Biochemist: What is the target, and where is its site?

Structural biologist: It is a carboxymuconolactone decarboxylase-like domain-containing protein from Bacilli. The site is mostly helical, with loops from both ends of the chain alongside. Every structure and outcome we discuss is a model's prediction, plausible but untested by experiment.

Biochemist: The target sequence is: MSARFNLMKENAEVYATLGKLDTLGRESSIPKDLQELIKIYASSLNHCAFCIDMHTKEALENGETVQRVMGVNAWREAPFYTDKERVVLELVEEVTFIHQHGVSDAVYSELEKHYGEKEIGELYLLITTINAYNRLGVMSRLQPKVDK

The starting minibinder, our first reference, is: GDEEEKRLVKKFKEVAKEDEGELGYAKGANNALSYVRSQNLSKEEKVELVRRLRRRIEKELRKYFKDDPDFLKGLLTYLKVMFDHEIELIRRAK

Every swap is in the binder, and each design is compared with the reference, the best so far. What about methionine 82 to tyrosine with leucine 89 to phenylalanine?

Structural biologist: That ranks worse. In the reference, Met82 rests on target Gly19 and Lys20, while Leu89 grazes Thr23 and Leu24. The rings may be too bulky, but the model cannot place this design reliably.

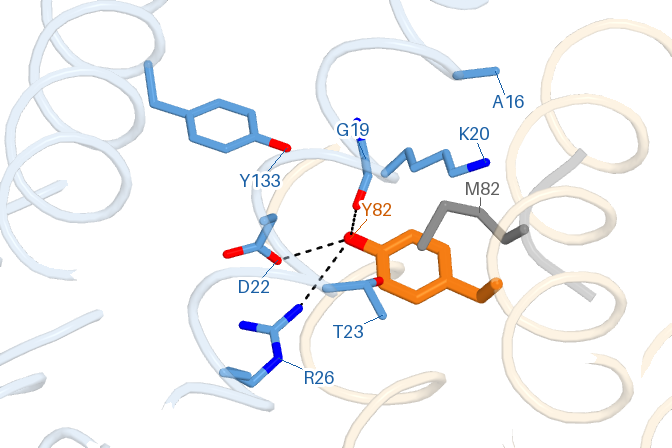
Methionine 82 to tyrosine near target Gly19 and Lys20, with the old side chain gray, the new one orange and target residues blue. These views use one predicted model apiece and draw its polar contacts as dashes; the text follows the consensus of the predictions, so the two can differ.

Biochemist: Leucine 23 to methionine and glycine 24 to tyrosine?

Structural biologist: Predicted affinity rises, making this the reference. Met23 keeps target Phe50, Tyr133 and Leu142, trading Met54 for Leu136. Where glycine made no steady contact, Tyr24 meets target Phe50 and hydrogen-bonds to the Lys145 backbone. Either swap could be responsible.

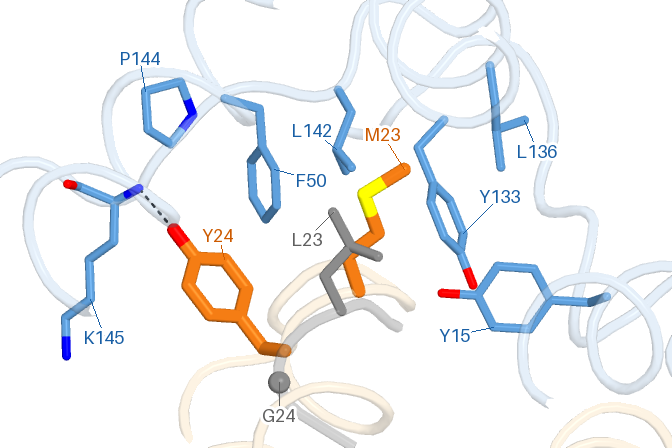
Leucine 23 to methionine and glycine 24 to tyrosine, with target Phe50, Leu136 and Lys145.

Biochemist: Glutamate 18 to aspartate, aspartate 70 to alanine and leucine 75 to glutamate?

Structural biologist: It ranks far lower, with no dependable pose. The shorter acid might miss Glu18's salt bridge to target Lys145, and a charge probably suits target Met8 less than leucine does. Asp70 only brushes target Lys9 in the reference.

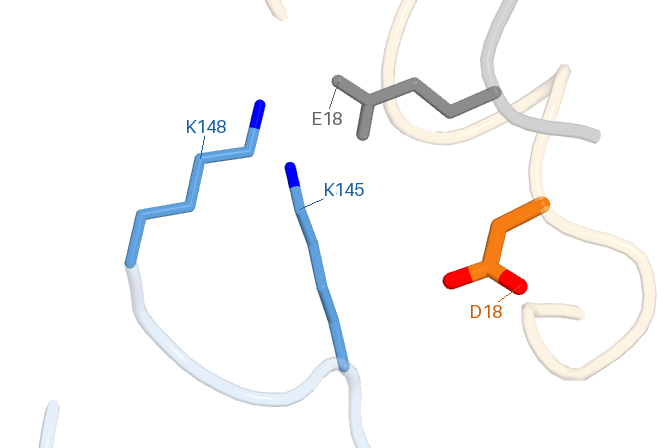
Glutamate 18 to aspartate, laid onto the reference's pose, with target Lys145 and Lys148.

Biochemist: Tyrosine 25 to threonine with leucine 75 to glycine?

Structural biologist: Predicted binding is weaker. Thr25 lies closer against target Met8, but Gly75 nearly loses it, and binder Tyr24's hydrogen bond goes. Glycine may also loosen the helix.

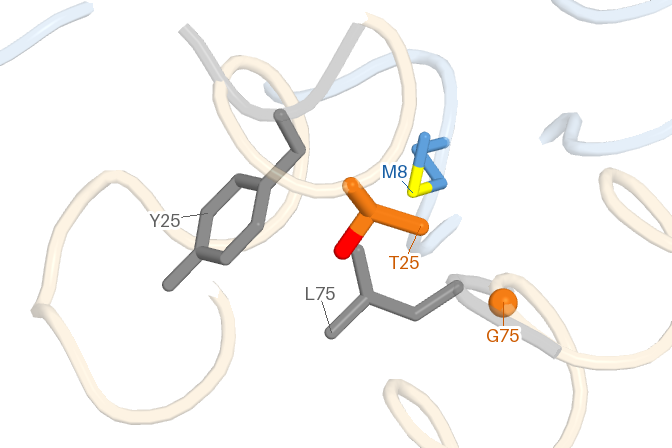
Tyrosine 25 to threonine and leucine 75 to glycine, beside target Met8.

Biochemist: Glutamate 22 to arginine and phenylalanine 71 to tyrosine?

Structural biologist: This ranks worse. Glu22 accepts hydrogen bonds from the backbone of target Leu7 and Met8, which arginine, a donor, cannot replace. Tyr71 keeps target Met8 but loses Asn6 and Lys9.

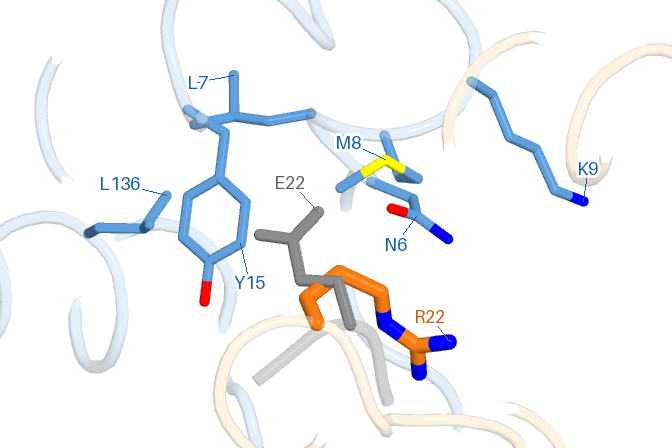
Glutamate 22 to arginine, with target Leu7, Met8 and Tyr15.

Biochemist: Phenylalanine 71 to methionine alone?

Structural biologist: That is expected to help, and becomes the reference. Met71 keeps only target Lys9, but binder Asp68 now forms a salt bridge with that lysine and Asp70 settles against it. The flexible side chain may make room for them.

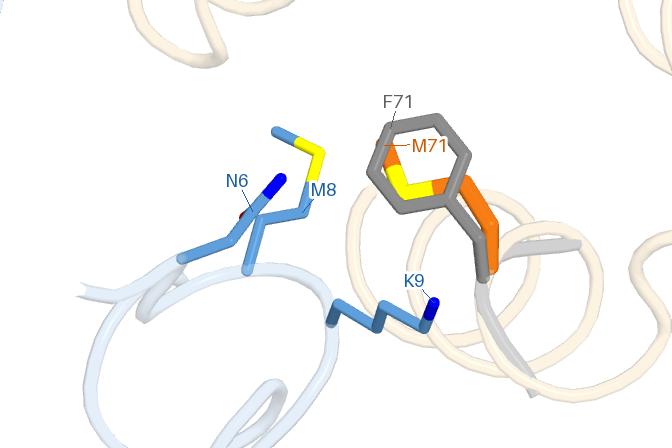
Phenylalanine 71 to methionine, with target Asn6, Met8 and Lys9.

Biochemist: Glutamate 22 to methionine and tyrosine 24 to phenylalanine?

Structural biologist: Predicted affinity falls. Met22 reaches target Leu136 but loses the hydrogen bonds to Leu7 and Met8. Phe24 keeps target Phe50 but leaves Met54 and has no hydroxyl for the Lys145 backbone. Those polar links seem worth keeping.

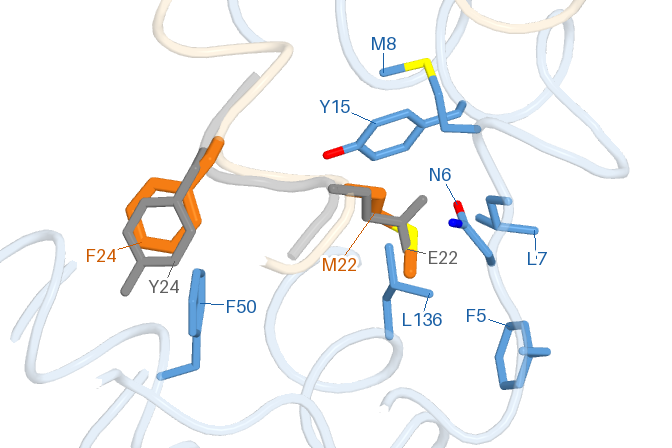
Glutamate 22 to methionine and tyrosine 24 to phenylalanine, with target Leu7, Met8 and Phe50.

Biochemist: Tyrosine 25 to phenylalanine, glycine 74 to serine and valine 81 to threonine?

Structural biologist: The design ranks lower. Phe25 and Thr81 keep their partners, and Ser74 adds a hydrogen bond to the target Lys9 backbone. However, binder Glu22 loses its bond to target Met8, which may offset that gain.

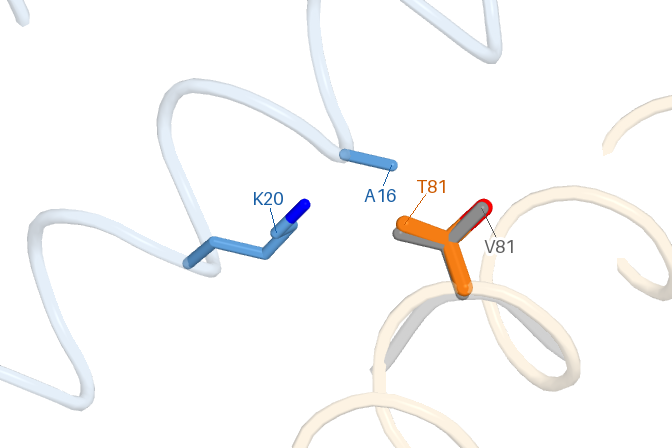
Valine 81 to threonine, with target Ala16 and Lys20.

Biochemist: Glycine 21 to asparagine, methionine 82 to lysine and histidine 85 to valine?

Structural biologist: It ranks better and is our new reference. Lys82 adds a salt bridge to target Asp22 and a hydrogen bond to Thr23, despite the nearby positive Arg26. Asn21 gains packing on target Phe50 and Leu142, while Val85 keeps histidine's partners. Lysine's polar tip plausibly contributes, though no design isolates it.

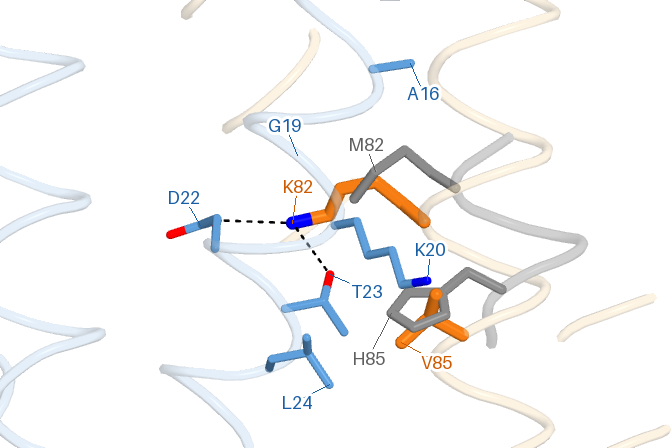
Methionine 82 to lysine and histidine 85 to valine, with target Lys20, Asp22 and Thr23.

Biochemist: Asparagine 30 to threonine, aspartate 68 to glutamate and aspartate 70 to serine?

Structural biologist: Together they are expected to hurt. Thr30 loses the hydrogen bond to target Asp22. Ser70 still touches target Lys9, but Glu68 drops the salt bridge despite keeping its charge, so length probably matters.

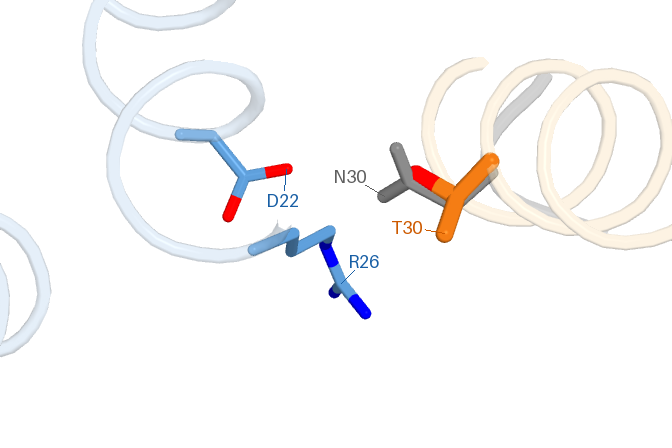
Asparagine 30 to threonine, with target Asp22 and Arg26.

Biochemist: Tyrosine 24 to glutamate with glutamate 86 to isoleucine?

Structural biologist: Predicted binding is far weaker. Ile86 removes a like-charge pairing with target Glu27 and packs there instead. But Glu24 hardly reaches target Phe50 and abandons Met54 and Lys145, suggesting this hydrophobic patch favors a ring over an acid.

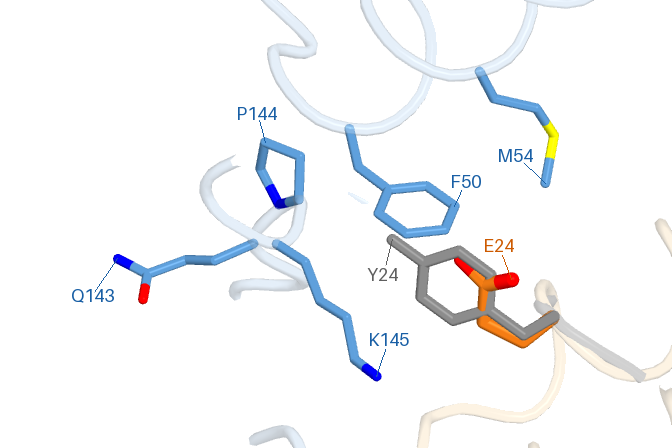
Tyrosine 24 to glutamate, with target Phe50, Met54 and Lys145.

Biochemist: Glutamate 20 to asparagine and serine 34 to aspartate?

Structural biologist: This ranks higher and takes over as the reference. Asn20 trades a salt bridge with target Lys145 for a backbone hydrogen bond to Asn6. Asp34, unlike serine, pairs with target Arg26, though acidic Glu27 and Glu58 are close. Binder Glu22 also regains its bond to target Met8, so the credit is hard to assign.

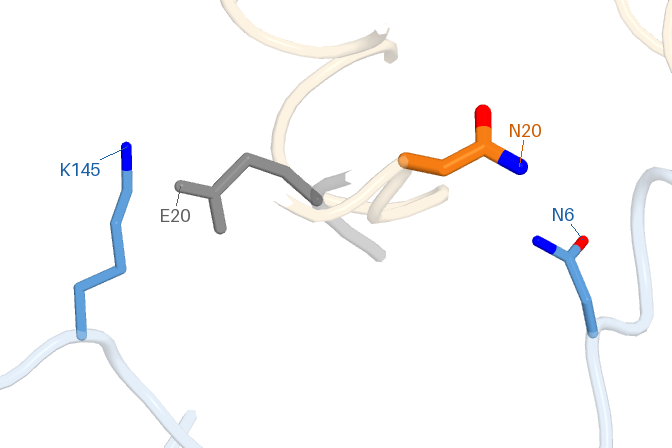
Glutamate 20 to asparagine, with target Asn6 and Lys145.

Biochemist: Aspartate 68 to tyrosine and lysine 73 to valine?

Structural biologist: Predicted affinity falls sharply. Neither new residue holds a steady contact. Lys73 only skims target Ala12 in the reference, so losing Asp68's salt bridge to target Lys9 is the likelier cause.

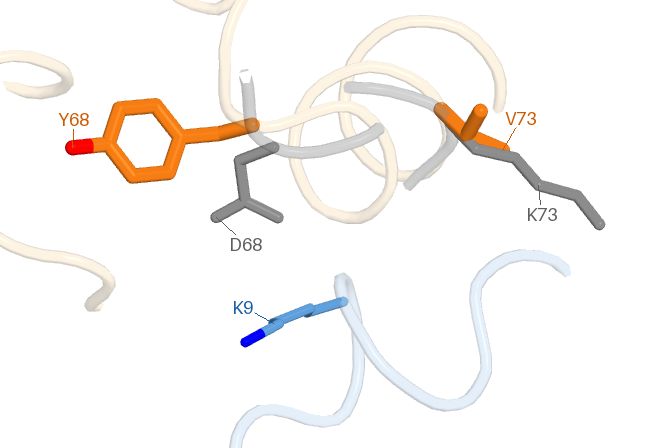
Aspartate 68 to tyrosine and lysine 73 to valine, with target Lys9.

Biochemist: Asparagine 30 to tyrosine by itself?

Structural biologist: It ranks far worse. The ring still lies on target Arg26, but the hydrogen bond to target Asp22 disappears, as does binder Asp34's salt bridge to Arg26. Asparagine's small amide apparently suits this charged cluster.

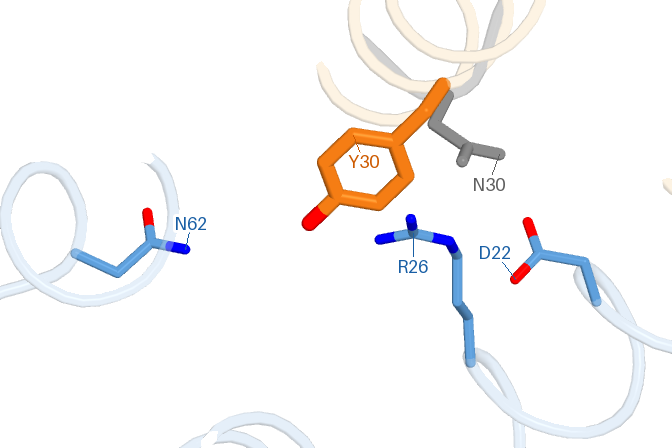
Asparagine 30 to tyrosine, with target Asp22 and Arg26.

Biochemist: Aspartate 19 to alanine, aspartate 70 to glutamine and methionine 71 to phenylalanine?

Structural biologist: That ranks much lower. Ala19 loses a faint touch on target Lys145, Gln70 hydrogen-bonds to target Lys9 and Glu10, and Phe71 adds target Asn6, while binder Asn20 loses its bond there. The contacts hardly explain so large a drop, though phenylalanine has already ranked below methionine here.

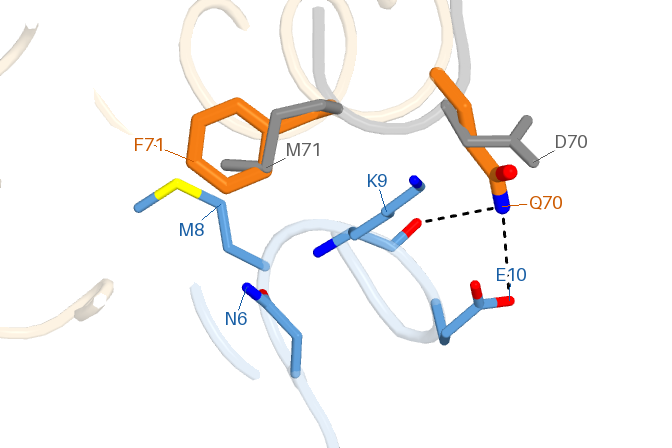
Methionine 71 to phenylalanine and aspartate 70 to glutamine, with target Asn6, Lys9 and Glu10.

Biochemist: Methionine 71 to phenylalanine, tyrosine 78 to glutamine and leucine 89 to arginine?

Structural biologist: Predicted binding is much weaker. Phe71 again reaches target Asn6. Gln78 keeps target Tyr15 but loses Met8 and Gly19, and Arg89 leaves target Leu24 while forming a salt bridge with Glu27. The lost packing may outweigh that bridge.

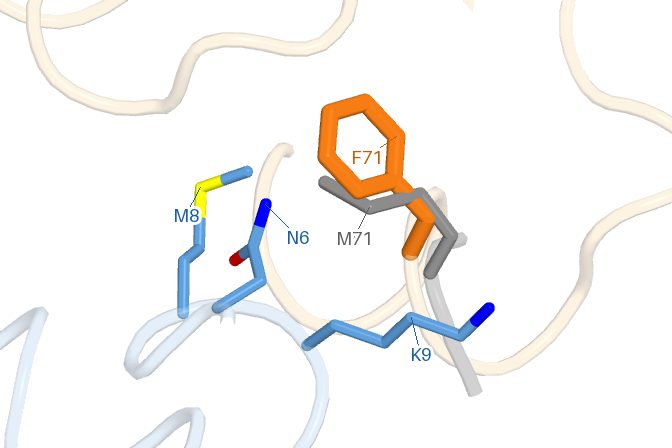
Methionine 71 to phenylalanine, beside target Asn6, Met8 and Lys9.

Biochemist: Aspartate 68 to methionine and aspartate 70 to leucine?

Structural biologist: These are expected to hurt a great deal. Leu70 still touches target Lys9, but Met68 loses the salt bridge. Removing both acids probably leaves that positive charge poorly matched.

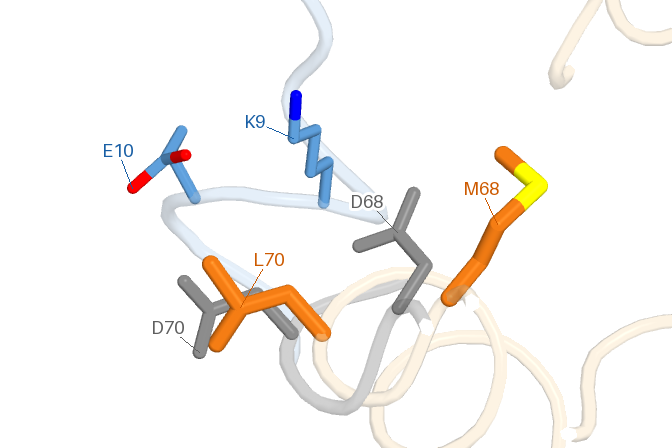
Aspartate 70 to leucine and aspartate 68 to methionine, with target Lys9 and Glu10.

Biochemist: Glutamate 22 to aspartate, lysine 27 to isoleucine and asparagine 30 to histidine?

Structural biologist: The design ranks far worse. The shorter acid keeps its hydrogen bond to target Met8 but loses Leu7. Ile27 retains target Met54 without the salt bridge to Glu61, and His30 bonds to target Arg26 instead of Asp22. Any of these could contribute.

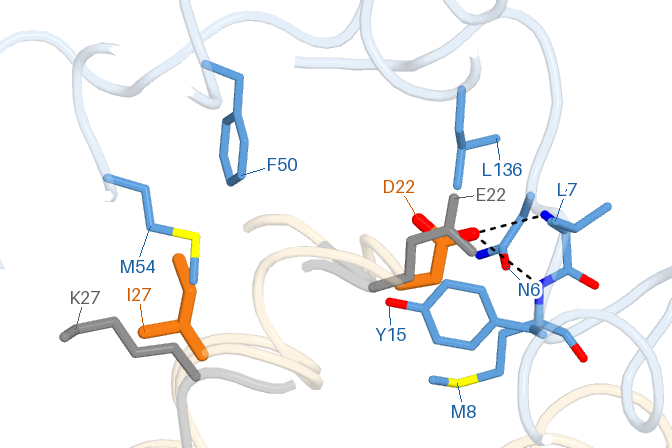
Glutamate 22 to aspartate and lysine 27 to isoleucine, with target Leu7, Met8 and Met54.

Biochemist: Which design is best overall?

Structural biologist: The reference carrying Asn20, Asn21, Met23, Tyr24, Asp34, Met71, Lys82 and Val85. It ranks far better than the start, and its interface is confidently predicted.

Its sequence is: GDEEEKRLVKKFKEVAKEDNNEMYYAKGANNALDYVRSQNLSKEEKVELVRRLRRRIEKELRKYFKDDPDMLKGLLTYLKVKFDVEIELIRRAK

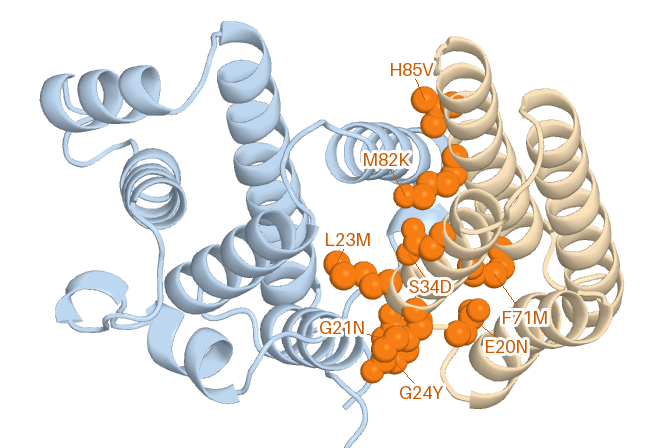
The final complex, with the target pale blue, the binder pale orange and side chains that differ from the start as orange spheres.

Biochemist: So what does this target want from a binder?

Structural biologist: The predictions favor two helices combining hydrophobic packing with well-placed polar groups. Binder Met23 and Tyr24 cover the patch around target Phe50, with the tyrosine also bonding to the Lys145 backbone. Binder Leu75 and Tyr78 cover target Met8, with flexible methionine preferred to phenylalanine at 71.

Among polar positions, they favor binder Glu22 for the backbone of target Leu7 and Met8, Asp68 for target Lys9, Asn30 and Lys82 for target Asp22, Asp34 for target Arg26, and Lys27 for target Glu61. Most of these are inferred from combined swaps; Met71 and Asn30 have the most direct support.

The predictions argue against a bulky ring at binder position 30, acids at 24 or 75, and stripping the negative charge near target Lys9. Even exchanging aspartate and glutamate at 22 or 68 calls for caution, because the same charge at a different length can miss its partner.